# Minibinder substitutions against a phage gp6-like head-tail connector protein

This site on the phage gp6-like head-tail connector protein poses a problem of mixed chemistry. Arginines and acidic side chains share the surface with prolines, phenylalanines and polar amides, so a binder has to cover nonpolar groups without stranding charges away from water.

Target sequence: MWISVENVIDFTGLKPQHLNLEKGDTPALEEIVEEWINQAQDLINVYTNRNYTDENVRPAVQNVCLRLTRNMVSLAIQSRDSPIIKVNDWTIATVPADIFTDELKDDLKPFIKDSSNEPNSIGVYAITGKDD

Starting binder, a helical protein of 86 residues: SDDELTEEEFEEAYKKRARRFGLLGLPFPILRFFIEINVVEMRGADKGRSDEKIDKAVARVKKRLYKMYPKSRKEFEREHKKMFGN

Folding the sequences together gives this model.
């Protein structure tokens, strides 16, 4: 994983009882946080159009992952939902703006891969007759 | 260049990033390491630099900061591993 479960728990003060888990059920808490980290990693890779892994992710992108995961924890701690957030059906179109904020997106902008089929790829695409 | 910040550039980067990294409880000068490295990472990416070029720029920043704060190297490396696993 790009960030540590322990570090996320330390930053947020998250406890098992915040998620309706048994007091002291740290293993169950860590499994949920691990799932949130995986969702954050997936959102970032989709947003940047990249396939970052534990081995090639840049520290600046790991920092965004940490702040994105922290936002997921903050929403869950507010306990107005029954923590269904661990369900992994979020997409860029469905993720709440309070979680994947404009500030986080701005910090990812330098890492967005330009190699899509879009006309904004380097002029070589237009010169080479569009065969990609 | 990508790999160095003037003191003026650091002051601007600090104003912009201190809350982001300060929420991690990092003391000065450890916070300076994370901020300067983050600026170099983002500059390299924004200019379309290869990972190899960015790694070299980060290594130069680290070398300069280790020289400036020699007693902070072990603590920075420990905090970096805690945060990012490496």
């Amino acid at each position: 994983m790009w960030i540590s479960v322990e570090n996320v728990i330390d930053f947020t003060g998250l406890k098992p009882q915040h998620l309706n888990l048994e007091k002291g059920d740290t293993p169950a808490l860590e499994e949920i946080v691990e799932e949130w980290i995986n969702q954050a990693q997936d959102l970032i890779n989709v947003y940047t159009n990249r396939n970052y892994t534990d081995e090639n992710v840049r520290p600046a992108v790991q920092n965004v992952c940490l702040r994105l995961t922290r936002n997921m924890v903050s929403l869950a701690i507010q306990s107005r939902d029954s923590p269904i957030i661990k369900v992994n059906d979020w997409t860029i179109a469905t993720v709440p703006a309070d979680i994947f904020t404009d500030e986080l997106k701005d910090d990812l902008k330098p890492f967005i891969k330009d190699s899509s089929n879009e006309p904004n790829s380097i002029g070589v695409y237009a010169i080479t007759g569009k065969d990609d | 260049s990508d790999d160095e910040l003037t003191e003026e550039e650091f002051e601007e980067a600090y104003k912009k990033r201190a809350r982001r990294f300060g929420l991690l409880g990092l003391p000065f000068p450890i916070l300076r390491f994370f901020i300067e490295i983050n600026v170099v990472e983002m500059r390299g990416a924004d200019k379309g630099r290869s990972d190899e070029k960015i790694d070299k720029a980060v290594a130069r920043v680290k070398k300069r900061l280790y020289k400036m704060y020699p007693k902070s190297r072990k603590e920075f490396e420990r905090e970096h591993k805690k945060m990012f696993g490496n």

All structures and outcomes here come from computation, with nothing measured experimentally. Each mutant is built on the best design so far and compared with it, and substitutions are always in the binder.

## 1. Glutamate in place of Met42

Met42, in helix 2, rests against target Asp107, Pro110 and Phe111. When evaluated, glutamate here is predicted to hurt binding. No reliable complex emerges, perhaps because a carboxylate suits neither the nonpolar rings nor the nearby aspartate. Methionine stays.

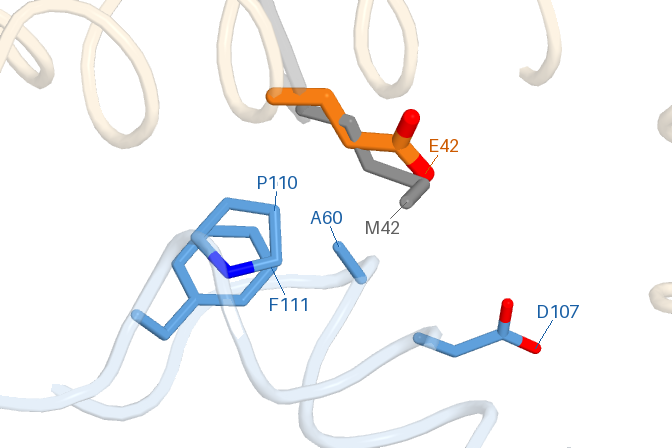
Glutamate (orange) in place of Met42 (gray), with target Ala60, Asp107, Pro110 and Phe111 in blue. Dashes in these pictures mark polar contacts in a single prediction; the text follows the consensus of the predictions, so the two can differ.

## 2. Tyrosine in place of Phe21

Phe21, in helix 1, lies against target Asn63. At a glance, tyrosine seems about neutral for predicted binding. Its ring keeps that contact and also reaches target Arg67, suggesting that the hydroxyl fits but adds little. Phenylalanine is kept.

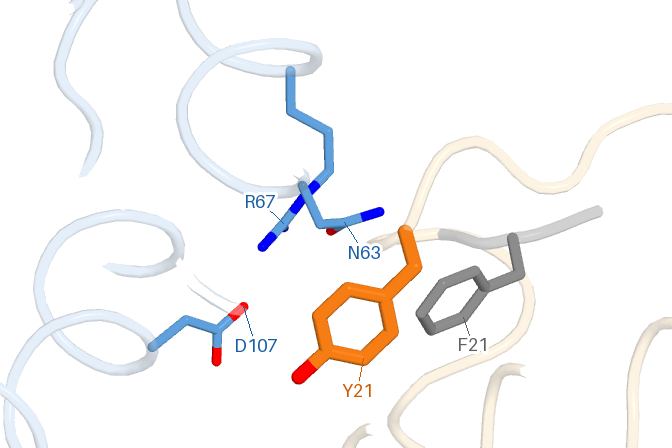
Tyrosine in place of Phe21, with target Asn63, Arg67 and Asp107.

## 3. Phenylalanine in place of Glu41, tyrosine in place of Lys82

Glu41, in helix 2, contacts target Arg58, Pro59 and Ala60 and forms a salt bridge with the arginine. Lys82, in helix 4, only grazes target Ser4, Asn7 and Asp10. All told, the double mutant is predicted to bind far more weakly and is dropped. It has no dependable placement. Losing the salt bridge is a plausible cause, though neither substitution is isolated.

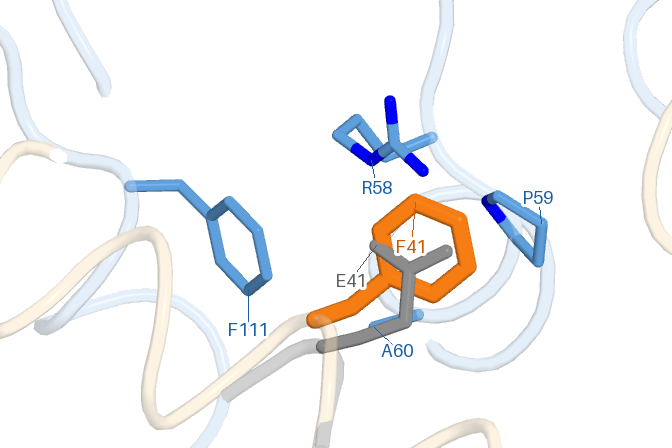
Phenylalanine in place of Glu41, overlaid on the earlier pose, with target Arg58, Pro59, Ala60 and Phe111.

## 4. Tryptophan in place of Glu41, threonine in place of Met83

Glu41 pairs with target Arg58, while Met83, in helix 4, leans on target Leu66. With both replaced, affinity is expected to fall sharply. The model cannot settle on a complex, possibly because a charge pair and a hydrophobic contact are disturbed together. Neither substitution is kept.

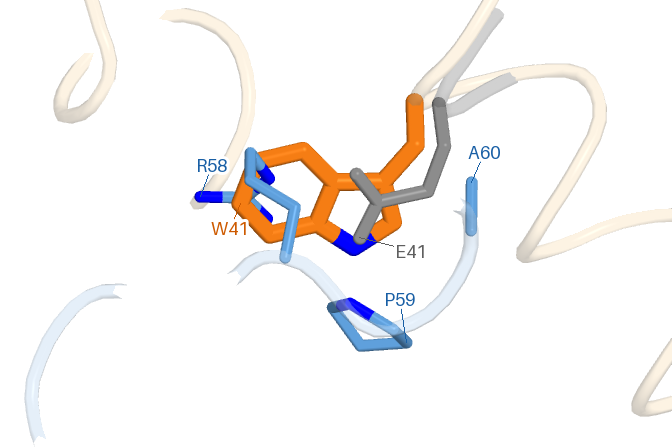
Tryptophan in place of Glu41, overlaid on the earlier pose, with target Arg58, Pro59 and Ala60.

## 5. Isoleucine in place of Leu24, lysine in place of Glu41

Leu24 sits in a loop against target Phe11, and Glu41 offsets the charge of target Arg58. Under these substitutions, computed binding is far worse, and both are discarded. The binder's position becomes uncertain. Lysine would probably repel the arginine, but the isoleucine may also contribute.

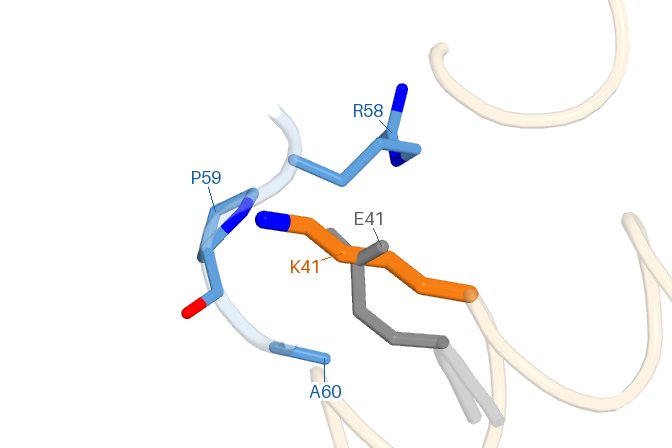
Lysine in place of Glu41, overlaid on the earlier pose, with target Arg58, Pro59 and Ala60.

## 6. Isoleucine in place of Ala45

The methyl group of Ala45, in helix 2, meets target Pro110 and Phe111. With isoleucine, the modelled interface becomes much weaker. No convincing arrangement is found, and a likely reason is that the larger side chain crowds a close contact. Alanine remains.

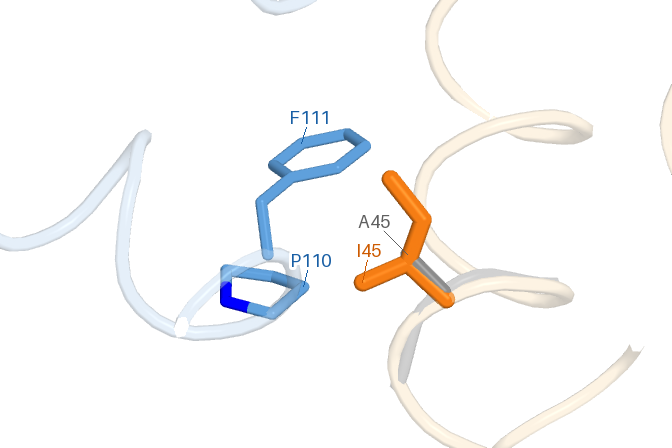
Isoleucine in place of Ala45, overlaid on the earlier pose, with target Pro110 and Phe111.

## 7. Isoleucine in place of Arg20, alanine in place of Asp51

Arg20, in helix 1, forms salt bridges with target Glu103 and Asp107, despite lying near target Arg67. Asp51, in helix 3, pairs with target Arg58. Evaluated together, the substitutions hurt predicted binding and are set aside. The complex is poorly defined, plausibly because salt bridges are removed in two places, though their shares cannot be separated.

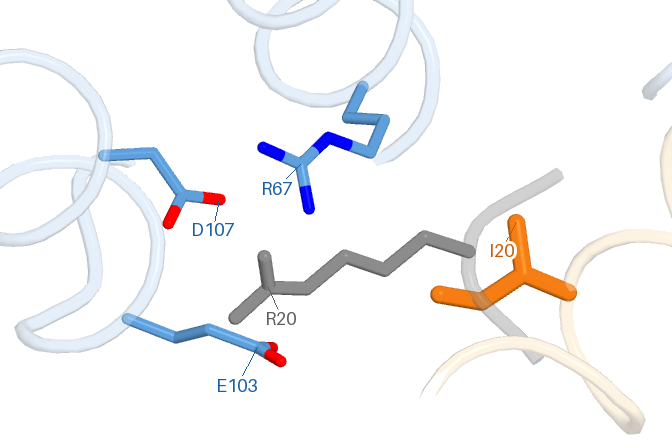
Isoleucine in place of Arg20, overlaid on the earlier pose, with target Arg67, Glu103 and Asp107.

## 8. Leucine in place of Glu41

Here Glu41, the neighbour of target Arg58, Pro59 and Ala60, changes alone. In brief, leucine seems to hurt predicted binding badly. No trustworthy pose results. Leucine is close to glutamate in size, which points to the missing carboxylate as the cause. Glutamate stays.

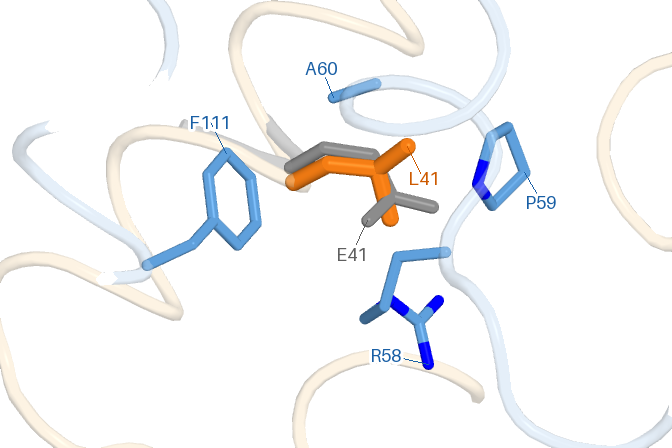
Leucine in place of Glu41, overlaid on the earlier pose, with target Arg58, Pro59, Ala60 and Phe111.

## 9. Alanine in place of Asp46, glutamate in place of Lys53

Asp46, in helix 2, just brushes target Pro110, and Lys53, in helix 3, has no lasting target contact. Overall, this mutant is predicted to bind more strongly, and it becomes the best design so far.

Ala46 settles against target Pro110 and Glu118 as the binder shifts. Binder Phe10 meets target Ile127, and the backbones of binder Phe21 and Gly22 hydrogen-bond to target Asn63 and Arg70, respectively. Binder Glu41, Met42 and Ile54 lose their respective packing against target Ala60, Pro110 and Arg58. Removing a carboxylate near a proline and a glutamate may help, but either substitution could be responsible.

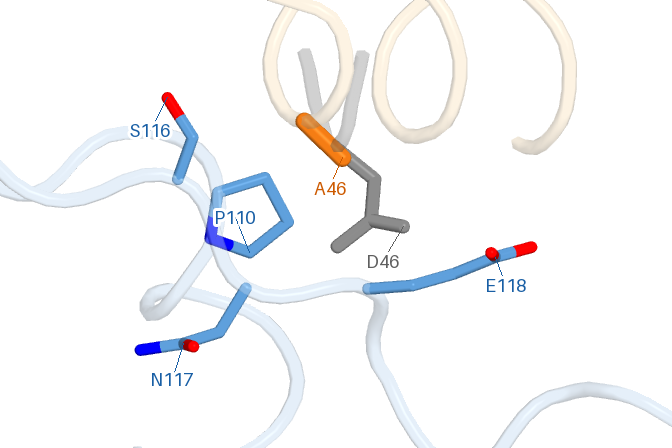
Alanine in place of Asp46, the old binder overlaid on the new pose, with target Pro110, Ser116, Asn117 and Glu118.

## 10. Tyrosine in place of Arg17

In the shifted pose, Arg17 of helix 1 touches target Val124 and Ile127. With tyrosine there, affinity is expected to increase, and the substitution is carried forward. Tyr17 makes no consistent target contact. The binder moves again, parting its Phe10 from target Ile127 and its Val39 from target Tyr125. These contacts do not explain the gain.

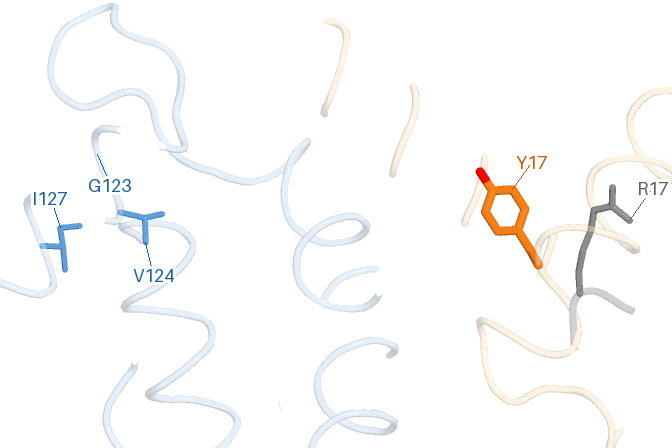
Tyrosine in place of Arg17, with target Gly123, Val124 and Ile127.

## 11. Glutamine in place of Asp51

Asp51 now only skims target Arg58. Under glutamine, modelled binding is worse, so aspartate is retained. Gln51 does lie against the arginine, but that contact probably fails to repay the loss of a negative charge, which can attract even without touching.

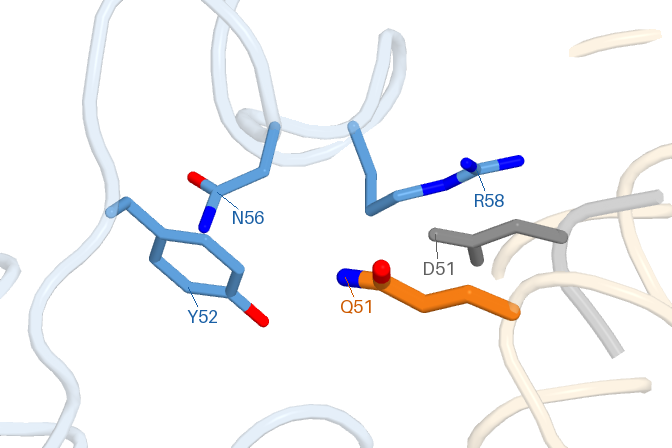
Glutamine in place of Asp51, with target Tyr52, Asn56 and Arg58.

## 12. Isoleucine in place of Glu41

Glu41 still bridges to target Arg58 and contacts target Pro59 and Ala60. With isoleucine, the predicted interface becomes far weaker, and the mutant is dropped. It cannot be placed reliably. As with leucine, a hydrocarbon apparently cannot stand in for the arginine's charged partner.

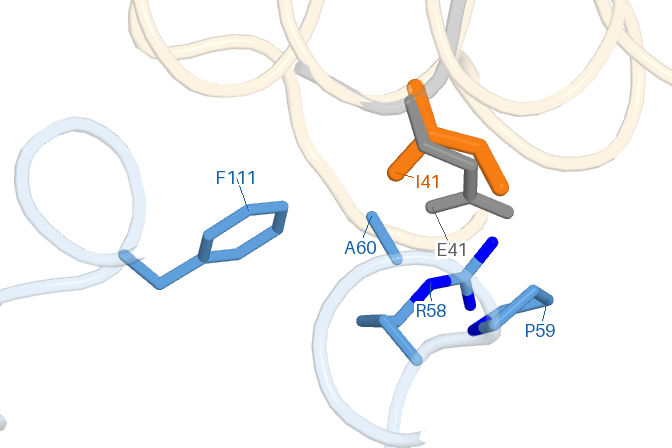
Isoleucine in place of Glu41, overlaid on the earlier pose, with target Arg58, Pro59, Ala60 and Phe111.

## 13. Methionine in place of Ala45, glutamine in place of Asp51

Ala45 sits against target Pro110 and Phe111, and Asp51 lies at the fringe of target Arg58. On evaluation, the pair greatly hurts computed binding and is not kept. No clear binding mode remains. Glutamine alone costs less, so the bulk of methionine probably adds to the damage.

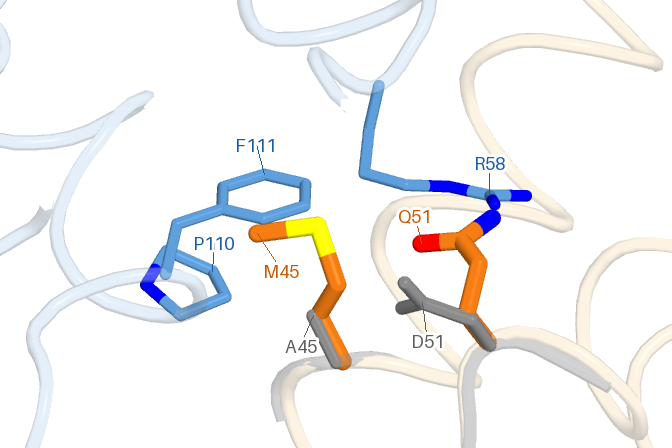
Methionine in place of Ala45 and glutamine in place of Asp51, overlaid on the earlier pose, with target Arg58, Pro110 and Phe111.

## 14. Asparagine in place of Phe84

Phe84, in helix 4, covers target Ile3, Gln62 and Asn63. In short, asparagine seems to hurt predicted binding severely. Of those partners Asn84 keeps only Gln62, now with a hydrogen bond. Binder Met83 loses its backbone hydrogen bond with target Ser4, although binder Asp51 regains its salt bridge to target Arg58. The new polar contacts appear unable to replace the ring's broad coverage, and phenylalanine stays.

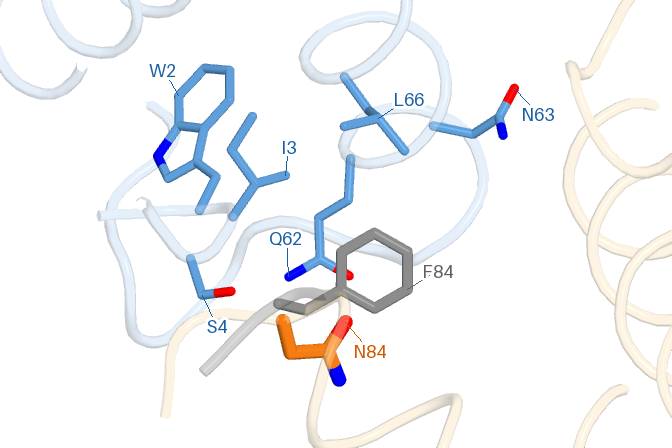
Asparagine in place of Phe84, with target Trp2, Ile3, Ser4, Gln62, Asn63 and Leu66.

## 15. Glutamine in place of Leu31

Leu31, in helix 2, has no persistent contact with the target. On balance, the glutamine mutant is predicted to bind more strongly and becomes the best design so far.

Gln31 also stays off the target. Binder Arg20 gains a salt bridge to target Glu103 and a hydrogen bond to its backbone, while binder Phe21 trades its hydrogen bond to target Asn63 for contact with target Arg67. Packing is lost between binder Glu41 and target Arg58, and between binder Met42 and target Asp107. The effect is presumably indirect, by a route the contacts do not reveal.

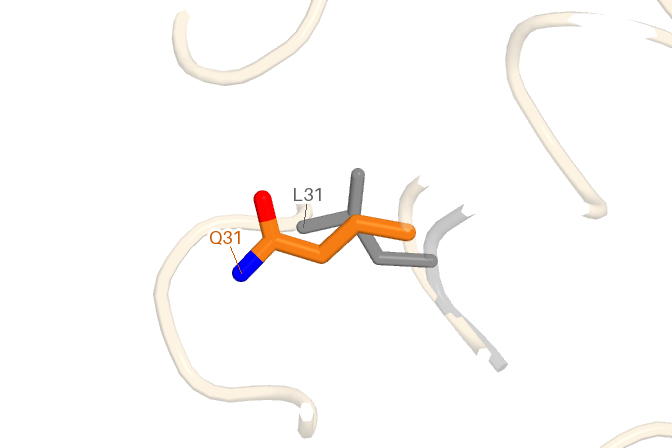
Glutamine in place of Leu31, with no target residue near enough to draw.

## 16. Tyrosine in place of Ala45

Ala45 continues to meet target Pro110 and Phe111. Given tyrosine, affinity is expected to decrease, so alanine is kept. Tyr45 holds both contacts and also touches and hydrogen-bonds to target Arg58. Binder Glu41 gains contacts with target Arg58 and Ala60, as does binder Ala46 with target Pro110. The added interactions may only partly offset the cost of accommodating a large ring.

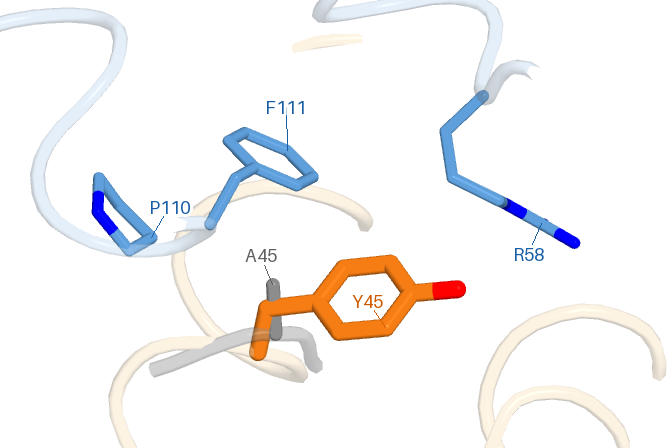
Tyrosine in place of Ala45, with target Arg58, Pro110 and Phe111.

## 17. Isoleucine in place of Ala45, in a changed background

This substitution recurs in a binder carrying Tyr17, Gln31, Ala46 and Glu53, where Ala45 still faces target Pro110 and Phe111. Under isoleucine, predicted binding is much worse, and the mutant is discarded. The pose is again unreliable, suggesting that the changes elsewhere have not made room for it.

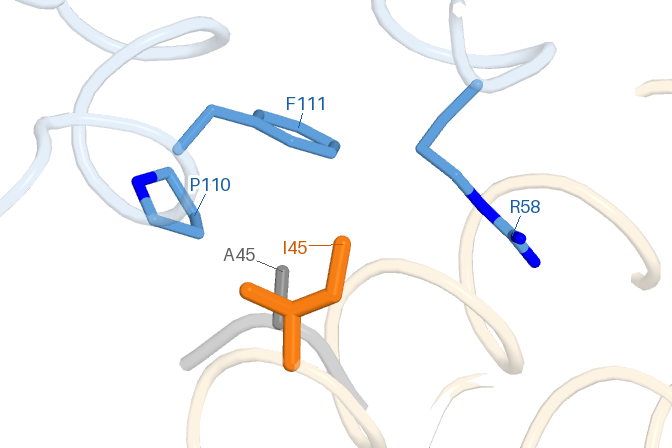
Isoleucine in place of Ala45, with target Arg58, Pro110 and Phe111.

## 18. Isoleucine in place of Phe21, histidine in place of Phe84

Phe21 contacts target Asn63 and Arg67, and Phe84 spans target Ile3, Gln62, Asn63 and Leu66. With both replaced, the computed interface becomes far weaker, and neither substitution is adopted.

Ile21 keeps the same partners, whereas His84 touches only target Pro59 and Gln62, hydrogen-bonding to the latter. Backbone hydrogen bonds from binder Arg20 to target Arg67 and from binder Met83 to target Ser4 disappear. Binder Lys82 gains one to target Asn7, and binder Glu41 again lies against target Arg58. The resemblance to the asparagine mutant implicates position 84, without clearing position 21.

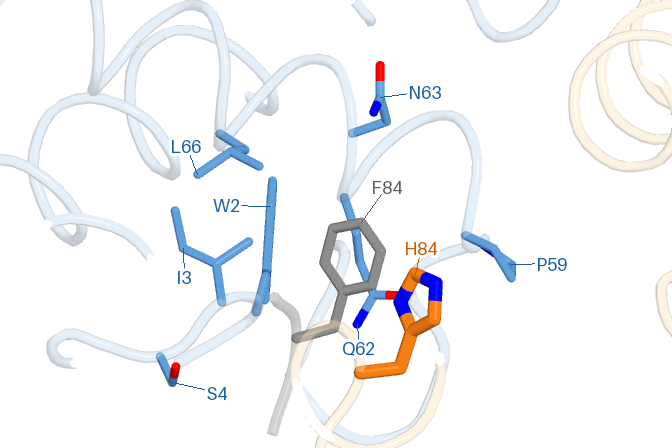
Histidine in place of Phe84, with target Ile3, Ser4, Pro59, Gln62, Asn63 and Leu66.

## 19. Tryptophan in place of Arg20, leucine in place of Ala45

Arg20 bridges to target Glu103 and Asp107, and its backbone hydrogen-bonds to target Arg67. Ala45 abuts target Pro110 and Phe111. Evaluation predicts that this pair hurts binding greatly, and it is rejected. No credible complex forms in the model. Lost salt bridges, crowding at position 45, or both could account for that.

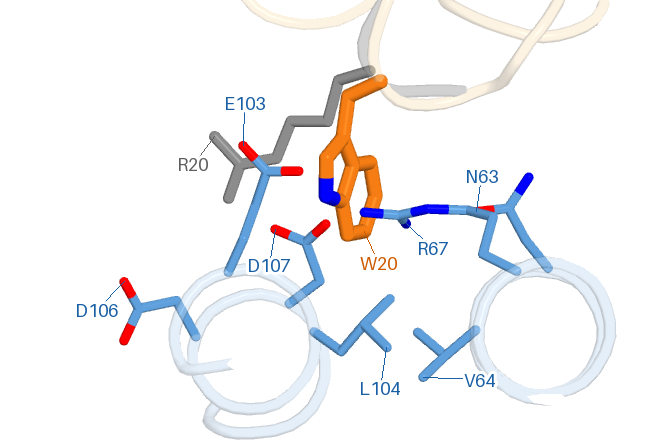
Tryptophan in place of Arg20, overlaid on the earlier pose, with target residues including Arg67, Glu103 and Asp107.

## The best design overall

The best design is mutant 15, with tyrosine in place of Arg17, glutamine in place of Leu31, alanine in place of Asp46 and glutamate in place of Lys53. It is predicted to bind far better than the starting binder, and its interface is modelled with confidence.

Final sequence: SDDELTEEEFEEAYKKYARRFGLLGLPFPIQRFFIEINVVEMRGAAKGRSDEEIDKAVARVKKRLYKMYPKSRKEFEREHKKMFGN

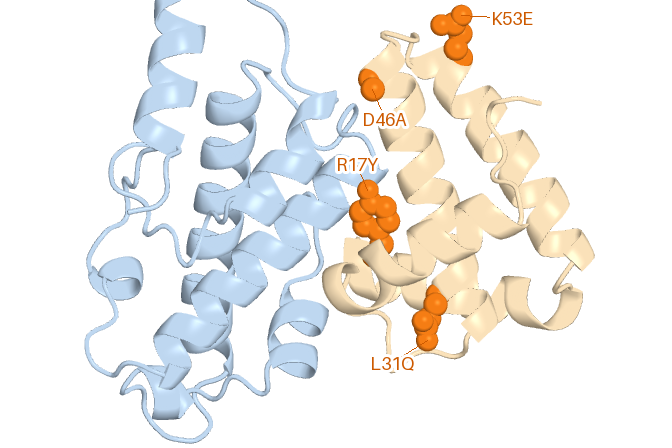
The whole final complex, with the target pale blue, the binder pale orange and the side chains that differ from the start as orange spheres.

## What this target wants from a binder

The predictions favor complementary charge in two places. Target Arg58 suits acidic partners: binder Glu41 and Asp55 form salt bridges with it, and aspartate is preferred to glutamine at nearby position 51. Target Glu103 and Asp107 pair with binder Arg20, although that residue is only replaced in double mutants.

They also favor nonpolar side chains of matching size. Binder Ala45 and Met42 cover the target's Pro110 and Phe111 patch. Binder Phe84 spreads across target Ile3, Gln62, Asn63 and Leu66, beside binder Met83, which meets target Leu66 and the backbone of target Ser4. Binder position 21 accepts phenylalanine or tyrosine.

The changes to avoid, on these predictions, are removing the charge at position 41, adding an acid at 42, enlarging 45, and putting a smaller polar residue at 84. Extra contacts alone do not promise improvement. The computed gains come from substitutions at the edge of the interface or away from it, with the central side chains left unchanged.